Designing a minibinder against a bacterial ribosomal protein N-acetylase

The target was a bacterial acetyltransferase, a ribosomal protein N-acetylase, with this sequence: MNLYGDKLFTRRLSLAKIQEENLPIVVEWSLSATACGPYLTPEKFNLEWMQAQIQSGVLWSDREKMFFVETKETGRPIGTAHYWKPHGGGNTITMAVKVALPEERGKGYGTEIQKFLIMHIFDRMNTIKAVEMYTDINNTAQQRCLSKLGFELMESLLYDDQQEKRTGHLYRLTADKYHSHPIYQFHYE

The starting binder had this sequence: MKRYKVHVIFPEWAEEENLTAEEIEEEVEYSRRIARELGIRRRIEVYELDGTEPIATYLIDPRRGRR

Structure prediction before any mutation:
Amino acid sequence: MNLYGDKLFTRRLSLAKIQEENLPIVVEWSLSATACGPYLTPEKFNLEWMQAQIQSGVLWSDREKMFFVETKETGRPIGTAHYWKPHGGGNTITMAVKVALPEERGKGYGTEIQKFLIMHIFDRMNTIKAVEMYTDINNTAQQRCLSKLGFELMESLLYDDQQEKRTGHLYRLTADKYHSHPIYQFHYE
Amino acid sequence: MKRYKVHVIFPEWAEEENLTAEEIEEEVEYSRRIARELGIRRRIEVYELDGTEPIATYLIDPRRGRR
């Protein structure tokens, strides 16, 4: 039985299971430095390869899920959200989010996506002990966002973003911190 | 097996999936357990796939069962 919903709805956004009909724009974003912004390396997806990933179930499994993100008001595509088990079945999830339209950045969408994807992960995957994110050292807005969401800085490092080295930070939110942090509990009354 | 449209509605987000009757029973059982563990209430609404009103509703509030 699949206990994981195909669609998540937040106040302003829908996060839906990525489907083949989404791929033309997702591929376009993956080739665009503007859509990736200064802190993410373009993935340079191939359409036929992405179709195969969807058809095989790799992008929608107990180890990995990719979501297509739209605004609820207009149905406007604005980005993707993605999480995966980096160790092939361990108790840690790595998460990545893209707000692909520059004019939609700075509106709190990235924070909204991350908060509720985290809540979804811990609600649906109760064996997960931590969620982790890498972020570029110069991405101070994301660093502030992760701090607000209860993430702790674990280390400063060179990390791979696609095939490119970046200098940045590994942030971790443990299940214990999630269960105690006011942002996840205080706002549900 | 017949499938239903199921919404799991949390205070600030919701989830949707199509489930069979057996899967709904499992979802309700899971939701009761995880709501107690996490302290996050939810409402489960079950619809016919093309329906606009729920045919069943489960209110799962871990704070209301305490003495």

All structures and binding effects described here were predicted by computer, and none was measured.

1. The first candidate carried E16Y, in the binder's second strand, and was expected to be a much weaker binder than the starting sequence. Binder Glu16 had formed backbone hydrogen bonds with target Asp6 and Lys7, while its side chain lay against Lys7 and made a salt bridge to it. With tyrosine, the binder could not be placed reliably on the target. Tyrosine can make the same backbone bonds, so the lost negative charge or the added bulk was the likelier cause. The starting binder remained the parent sequence.

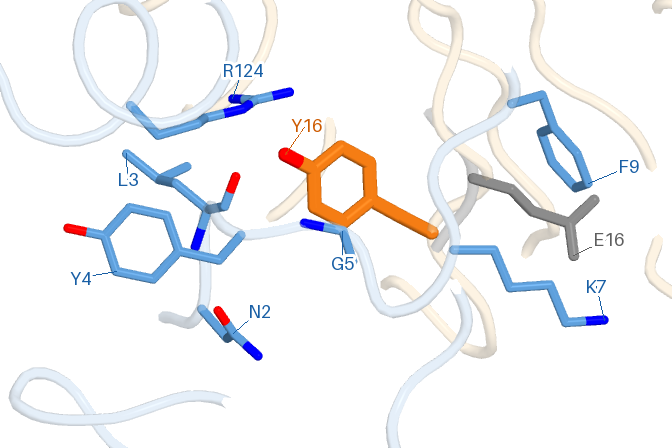
E16Y is laid onto the earlier pose near target Tyr4, Lys7 and Phe9, with the old side chain gray, the new one orange and target residues blue. Dashes in these pictures mark polar contacts in a single prediction; the text follows the consensus of the predictions, so the two can differ.

2. For A14P, in the same strand, the predicted effect was strongly negative. Binder Ala14 had rested against target Phe9 and shared a backbone hydrogen bond with it, whereas the proline candidate had no dependable bound arrangement. Proline lacks a backbone amide hydrogen and fits poorly into most strands, so it probably disrupted the pairing between the chains.

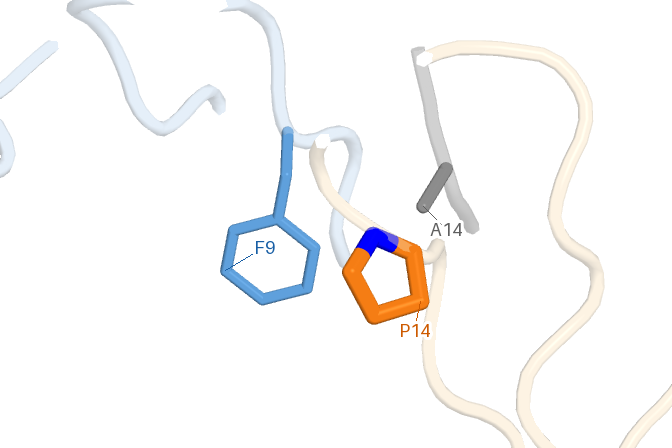
A14P is overlaid on the earlier pose beside target Phe9.

3. Combining W13R and A14E gave a candidate expected to bind far more weakly. In the parent sequence, Trp13 lay against target Phe116 and Met119, and Ala14 against target Phe9. Both changes put charges where nonpolar side chains had met nonpolar partners, a plausible reason why no convincing complex emerged. This candidate alone could not apportion the loss between them.

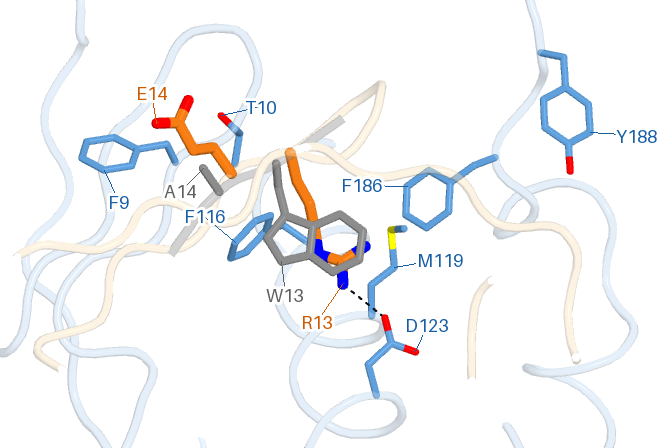
W13R and A14E are shown with target Phe9, Phe116 and Met119.

4. The changes I34R and E37D, both in the binder's first helix, had a positive predicted effect. Binder Ile34 had leaned on target Asp123 and Asn126. Arginine kept the Asn126 contact and added hydrogen bonds to the target backbone at Phe122 and Asp123, which an isoleucine side chain cannot do. Binder position 37 stayed peripheral, grazing target Asn126 before and His179 afterward. Elsewhere, binder Pro11, Trp13 and Ile40 gained contact with target Phe186, while binder Leu38 lost target His179. The new hydrogen bonds offered a reasonable explanation, although neither change was tested alone. Both entered the parent sequence.

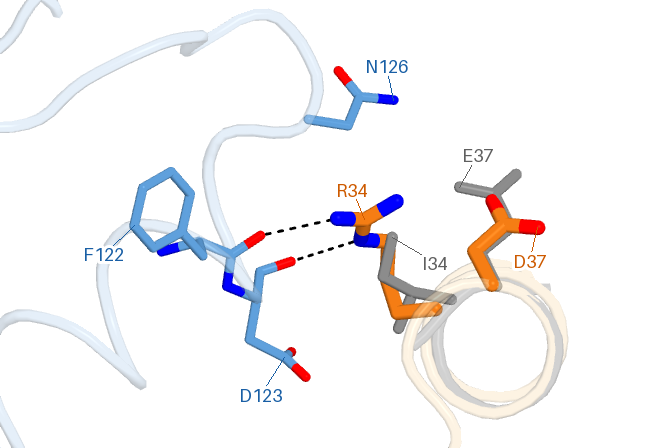
I34R and E37D are shown with target Phe122, Asp123 and Asn126.

5. With W13R alone, the new parent sequence was expected to become a much weaker binder. Its Trp13 had contacted target Phe116, Met119 and Phe186, a hydrophobic group well suited to a broad aromatic ring. The arginine candidate had no trustworthy placement, probably because a charged side chain is costly to bury there. This suggested that W13R could have accounted for the third candidate's loss, leaving the effect of A14E unknown.

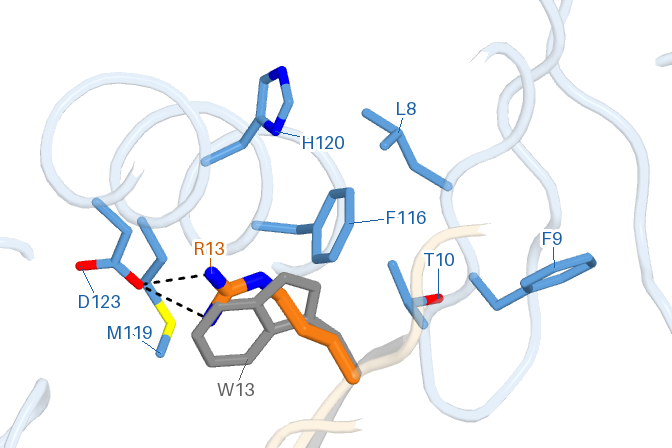
W13R appears among target Phe9, Phe116, Met119 and His120.

6. The candidate with E17L, in the second strand, was expected to be a stronger binder. Binder Glu17 had touched only target Gly5, while leucine spread across target Leu3, Tyr4 and Gly5. A nonpolar side chain apparently suited this stretch of loop better than a carboxylate, even though binder Arg41 lost its contact with target Tyr188. The change was carried forward.

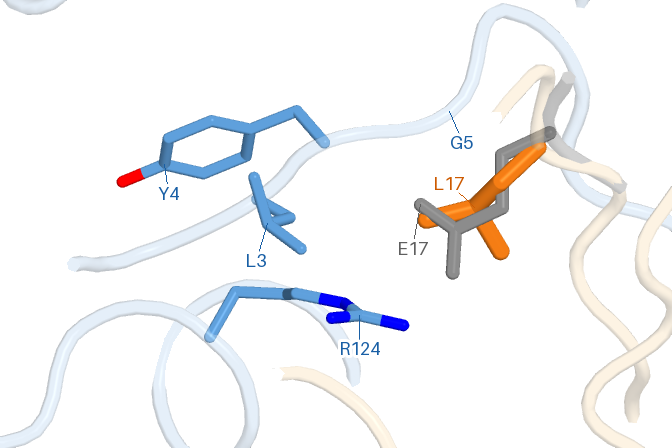
E17L is shown next to target Leu3, Tyr4 and Gly5.

7. Shortening an acidic side chain in the first helix, E27D, had a positive predicted effect. Binder Glu27 had made a salt bridge with target Arg124, and aspartate preserved it while also meeting target Leu3. Binder Trp13 gained contact with target His120, and binder Glu15 traded its hydrogen bond to His120 for one to the backbone of target Gly5. Binder Glu12 lost contact with target Phe186. The benefit may have come from a closer fit that kept the charge pair intact. E27D joined the parent sequence.

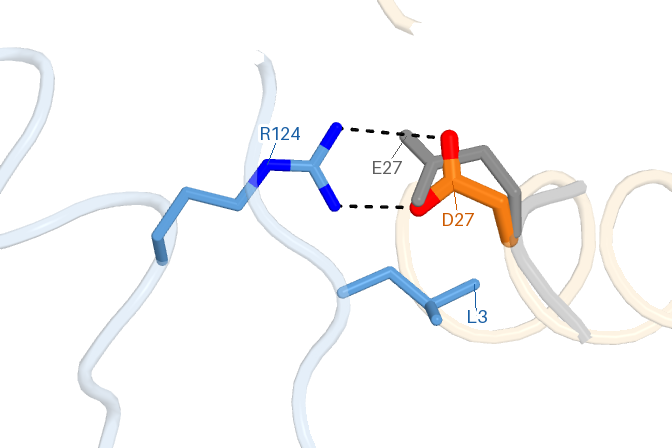
E27D is shown with target Leu3 and Arg124.

8. Together, P11S in a binder loop and L38V in the first helix had a large negative predicted effect. Binder Pro11 had no consistent partner in the parent sequence, and serine touched target Phe186. Binder Leu38 had nestled against target Asp123 and Tyr178, whereas valine met His179 instead. Binder Glu15 also shifted from target Gly5 back to His120. Valine is shorter and less favorable in helices, and replacing proline can loosen a loop, so either change could have been responsible. Neither was kept.

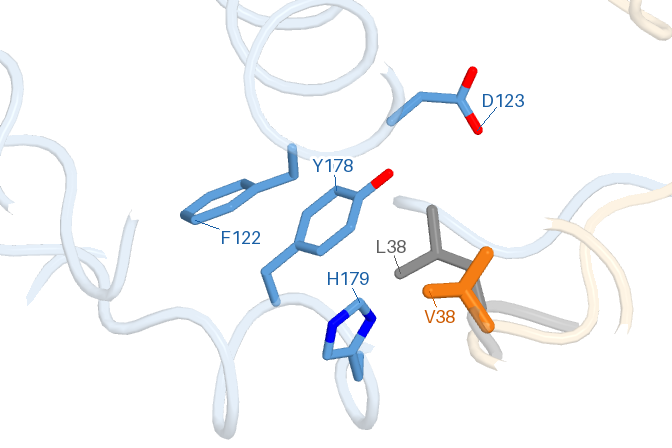
L38V is shown with target Asp123, Tyr178 and His179.

9. The predicted effect of A14V was essentially neutral. Valine retained the binder's backbone hydrogen bond with target Phe9 and added side-chain contact with it, and binder Glu16 also came against Phe9. Set beside the proline result, this suggested that preserving strand pairing mattered more at position 14 than adding contact. The parent sequence kept its alanine.

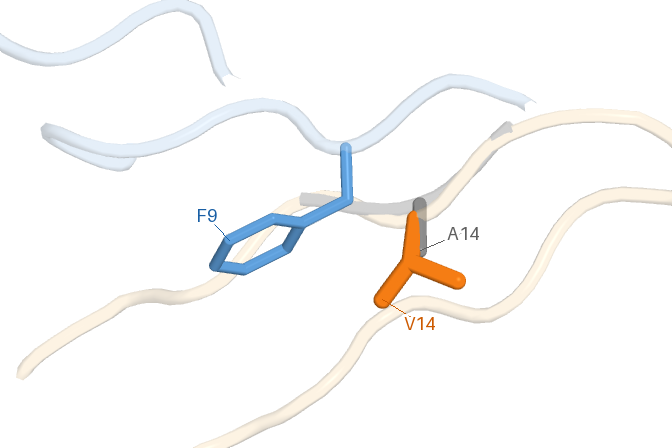
A14V is shown beside target Phe9.

10. A candidate carrying E12Y, in the loop before the second strand, was expected to be a weaker binder. Binder Glu12 had formed a salt bridge with target Lys115 and touched Phe116. Tyrosine kept the Phe116 contact and reached target His187 and Tyr188, but gave up the charge pair. Binder Trp13 also lost target His120, and binder Glu15 moved from target Gly5 to His120. The ring's extra contacts seemingly did not repay these losses, and the change was dropped.

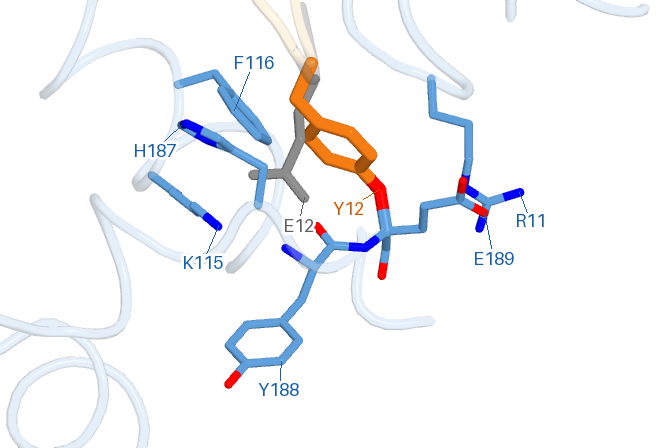
E12Y appears with target Lys115, Phe116, His187 and Tyr188.

11. In the binder's third strand, R42N had a strongly negative predicted effect. Binder Arg42 had made a salt bridge with target Asp123, while the shorter, neutral asparagine found no lasting partner. Binder Phe10 also lost contact with Asp123, and binder Tyr30 lost its hydrogen bond to the backbone of target Arg124. Binder Arg34 formed its own salt bridge with Asp123 without making up the loss, which suggested that the placement of the positive charge mattered. Arg42 stayed.

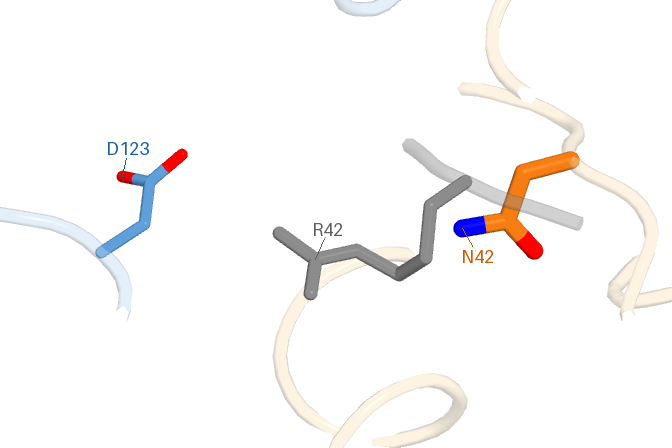
R42N is shown with target Asp123.

12. Reversing a charge in the first helix with E23R gave a candidate expected to bind more weakly. Binder Glu23 had rested on target Leu3, but arginine made no persistent contact. Along the second strand, binder Glu16 lost its backbone hydrogen bond with target Asp6, and binder Glu15 exchanged target Gly5 for His120. New contacts from binder Glu12 to target Phe186 and binder Asn18 to target Tyr4 did not compensate. Since Glu23 had no salt bridge to the target, the cost may have been partly indirect, through poorer strand pairing. The parent sequence was unchanged.

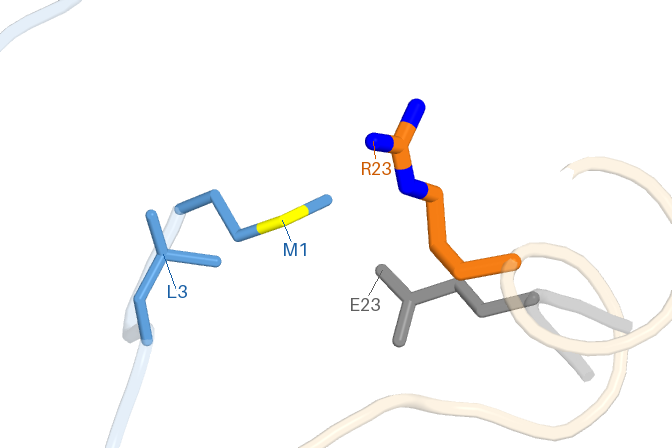
E23R is shown near target Met1 and Leu3.

13. With L38Q, the candidate was expected to be a far weaker binder. Glutamine made a hydrogen bond to target Asp123 but lost the snug contacts that binder Leu38 had with target Asp123 and Tyr178. Binder Phe10 also parted from Asp123, and binder Glu15 again swapped target Gly5 for His120. Both replacements tried at position 38 lost Tyr178, consistent with a site that needed leucine's reach as well as its nonpolar character. Leucine was retained.

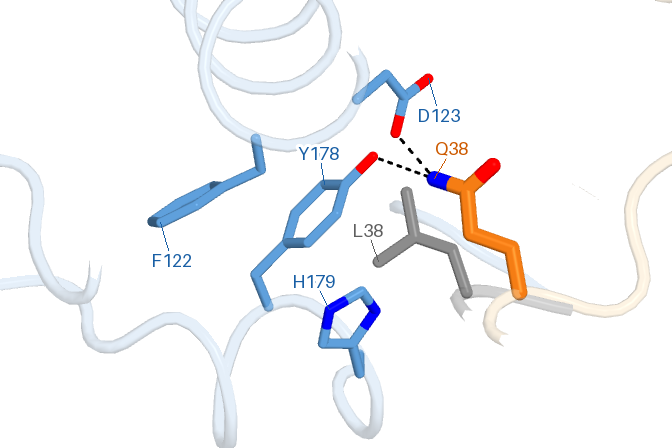
L38Q appears among target Phe122, Asp123, Tyr178 and His179.

14. The predicted effect of E15T, in the second strand, was negative. Binder Glu15 had touched target Gly5 and Leu8, hydrogen-bonded to the Gly5 backbone and formed a salt bridge with target Arg124. Threonine replaced all this with a hydrogen bond to the backbone of target Lys7. In the helix, binder Tyr30 and Ser31 gained hydrogen bonds to target Asn126 and Arg124, respectively, while binder Glu23 lost target Leu3. Threonine probably lacked the length and charge to stand in for glutamate, and it was not kept.

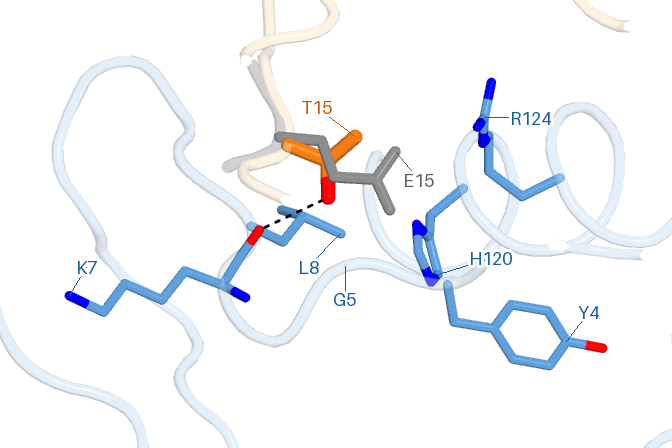
E15T is shown with target Gly5, Lys7, Leu8 and Arg124.

15. At the same position, E15K was expected to produce a much weaker binder. Lysine still touched target Leu8 and made a salt bridge with target Asp123, but the links to target Gly5 and Arg124 disappeared. Neighboring binder Glu16 lost its backbone bond with target Asp6 and its close fit against Lys7. A positive charge near Arg124, together with the disturbed strand, plausibly explained why lysine fared worse than threonine. This change was also set aside.

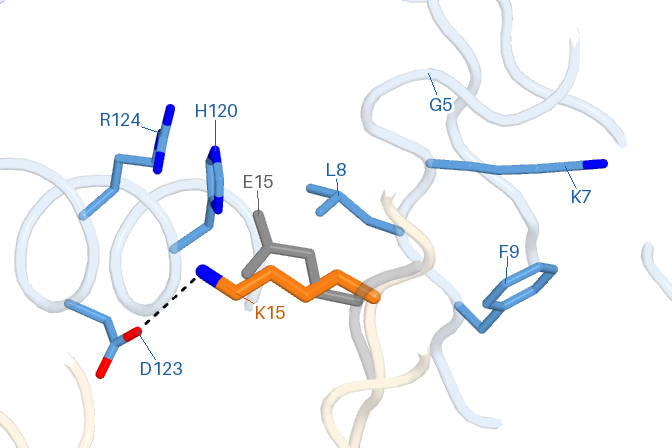
E15K is shown with target Leu8, Asp123 and Arg124.

16. For the pair E15D and E23F, the predicted effect was strongly negative. In the parent sequence, Glu15 had linked target Gly5, Leu8 and Arg124, and Glu23 had touched target Leu3. No reliable complex was obtained, so there were no new contacts to explain the result. Aspartate may have been too short despite keeping the charge, but the bulky phenylalanine could also have been at fault. Both changes were discarded.

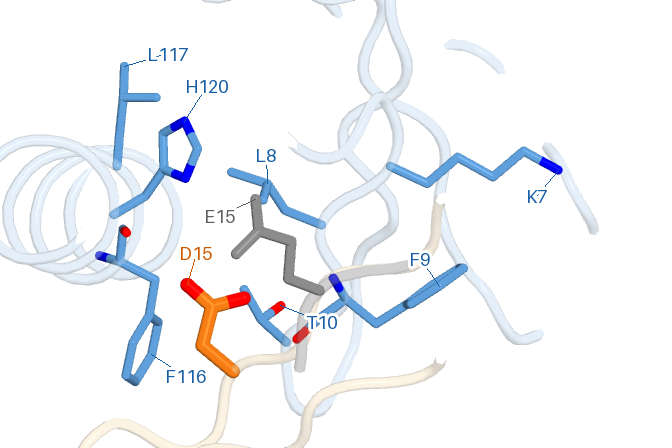
E15D is overlaid on the earlier pose near target Lys7, Leu8 and His120.

The best design overall was the seventh candidate, which carried E17L, E27D, I34R and E37D. It was expected to be a much stronger binder than the starting sequence, and its interface was predicted with confidence.

Its sequence was: MKRYKVHVIFPEWAEELNLTAEEIEEDVEYSRRRARDLGIRRRIEVYELDGTEPIATYLIDPRRGRR

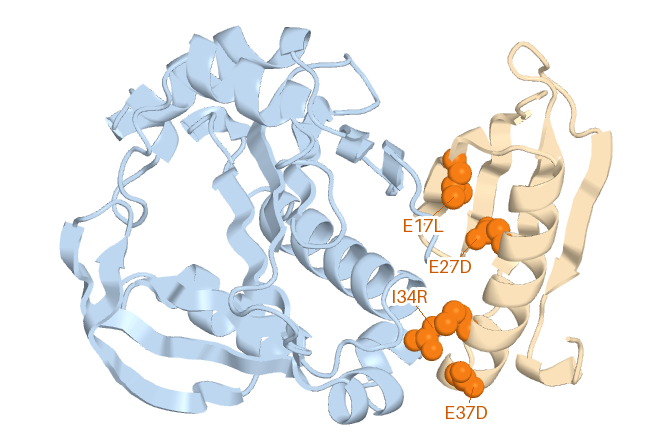
The whole final complex is shown with the target pale blue, the binder pale orange and the side chains changed by E17L, E27D, I34R and E37D as orange spheres.

Taken together, the predictions favored a binder whose second strand paired with the target backbone at Asp6, Lys7 and Phe9. Along that strand, they favored tryptophan at binder position 13 against target Phe116 and Met119, alanine or valine at 14, and leucine at 17 against target Leu3, Tyr4 and Gly5. Glutamates at binder positions 12, 15 and 16 complemented target Lys115, Arg124 and Lys7, respectively.

The rest of the modelled interface centered on target Asp123 and Arg124. Here the preferred binder had Asp27 paired with Arg124, Arg42 paired with Asp123, and a nonpolar Leu38 reaching target Tyr178. Binder Tyr30 and Arg34 donated hydrogen bonds to the target backbone, although Tyr30 was never varied and Arg34 was introduced only alongside Asp37.

The predictions argued against proline in the pairing strand, a charge at binder position 13, a polar side chain at 38, arginine at 23, and removing or reversing the paired charges. New contacts did not make up for those lost when a well-placed salt bridge or hydrophobic side chain was taken away.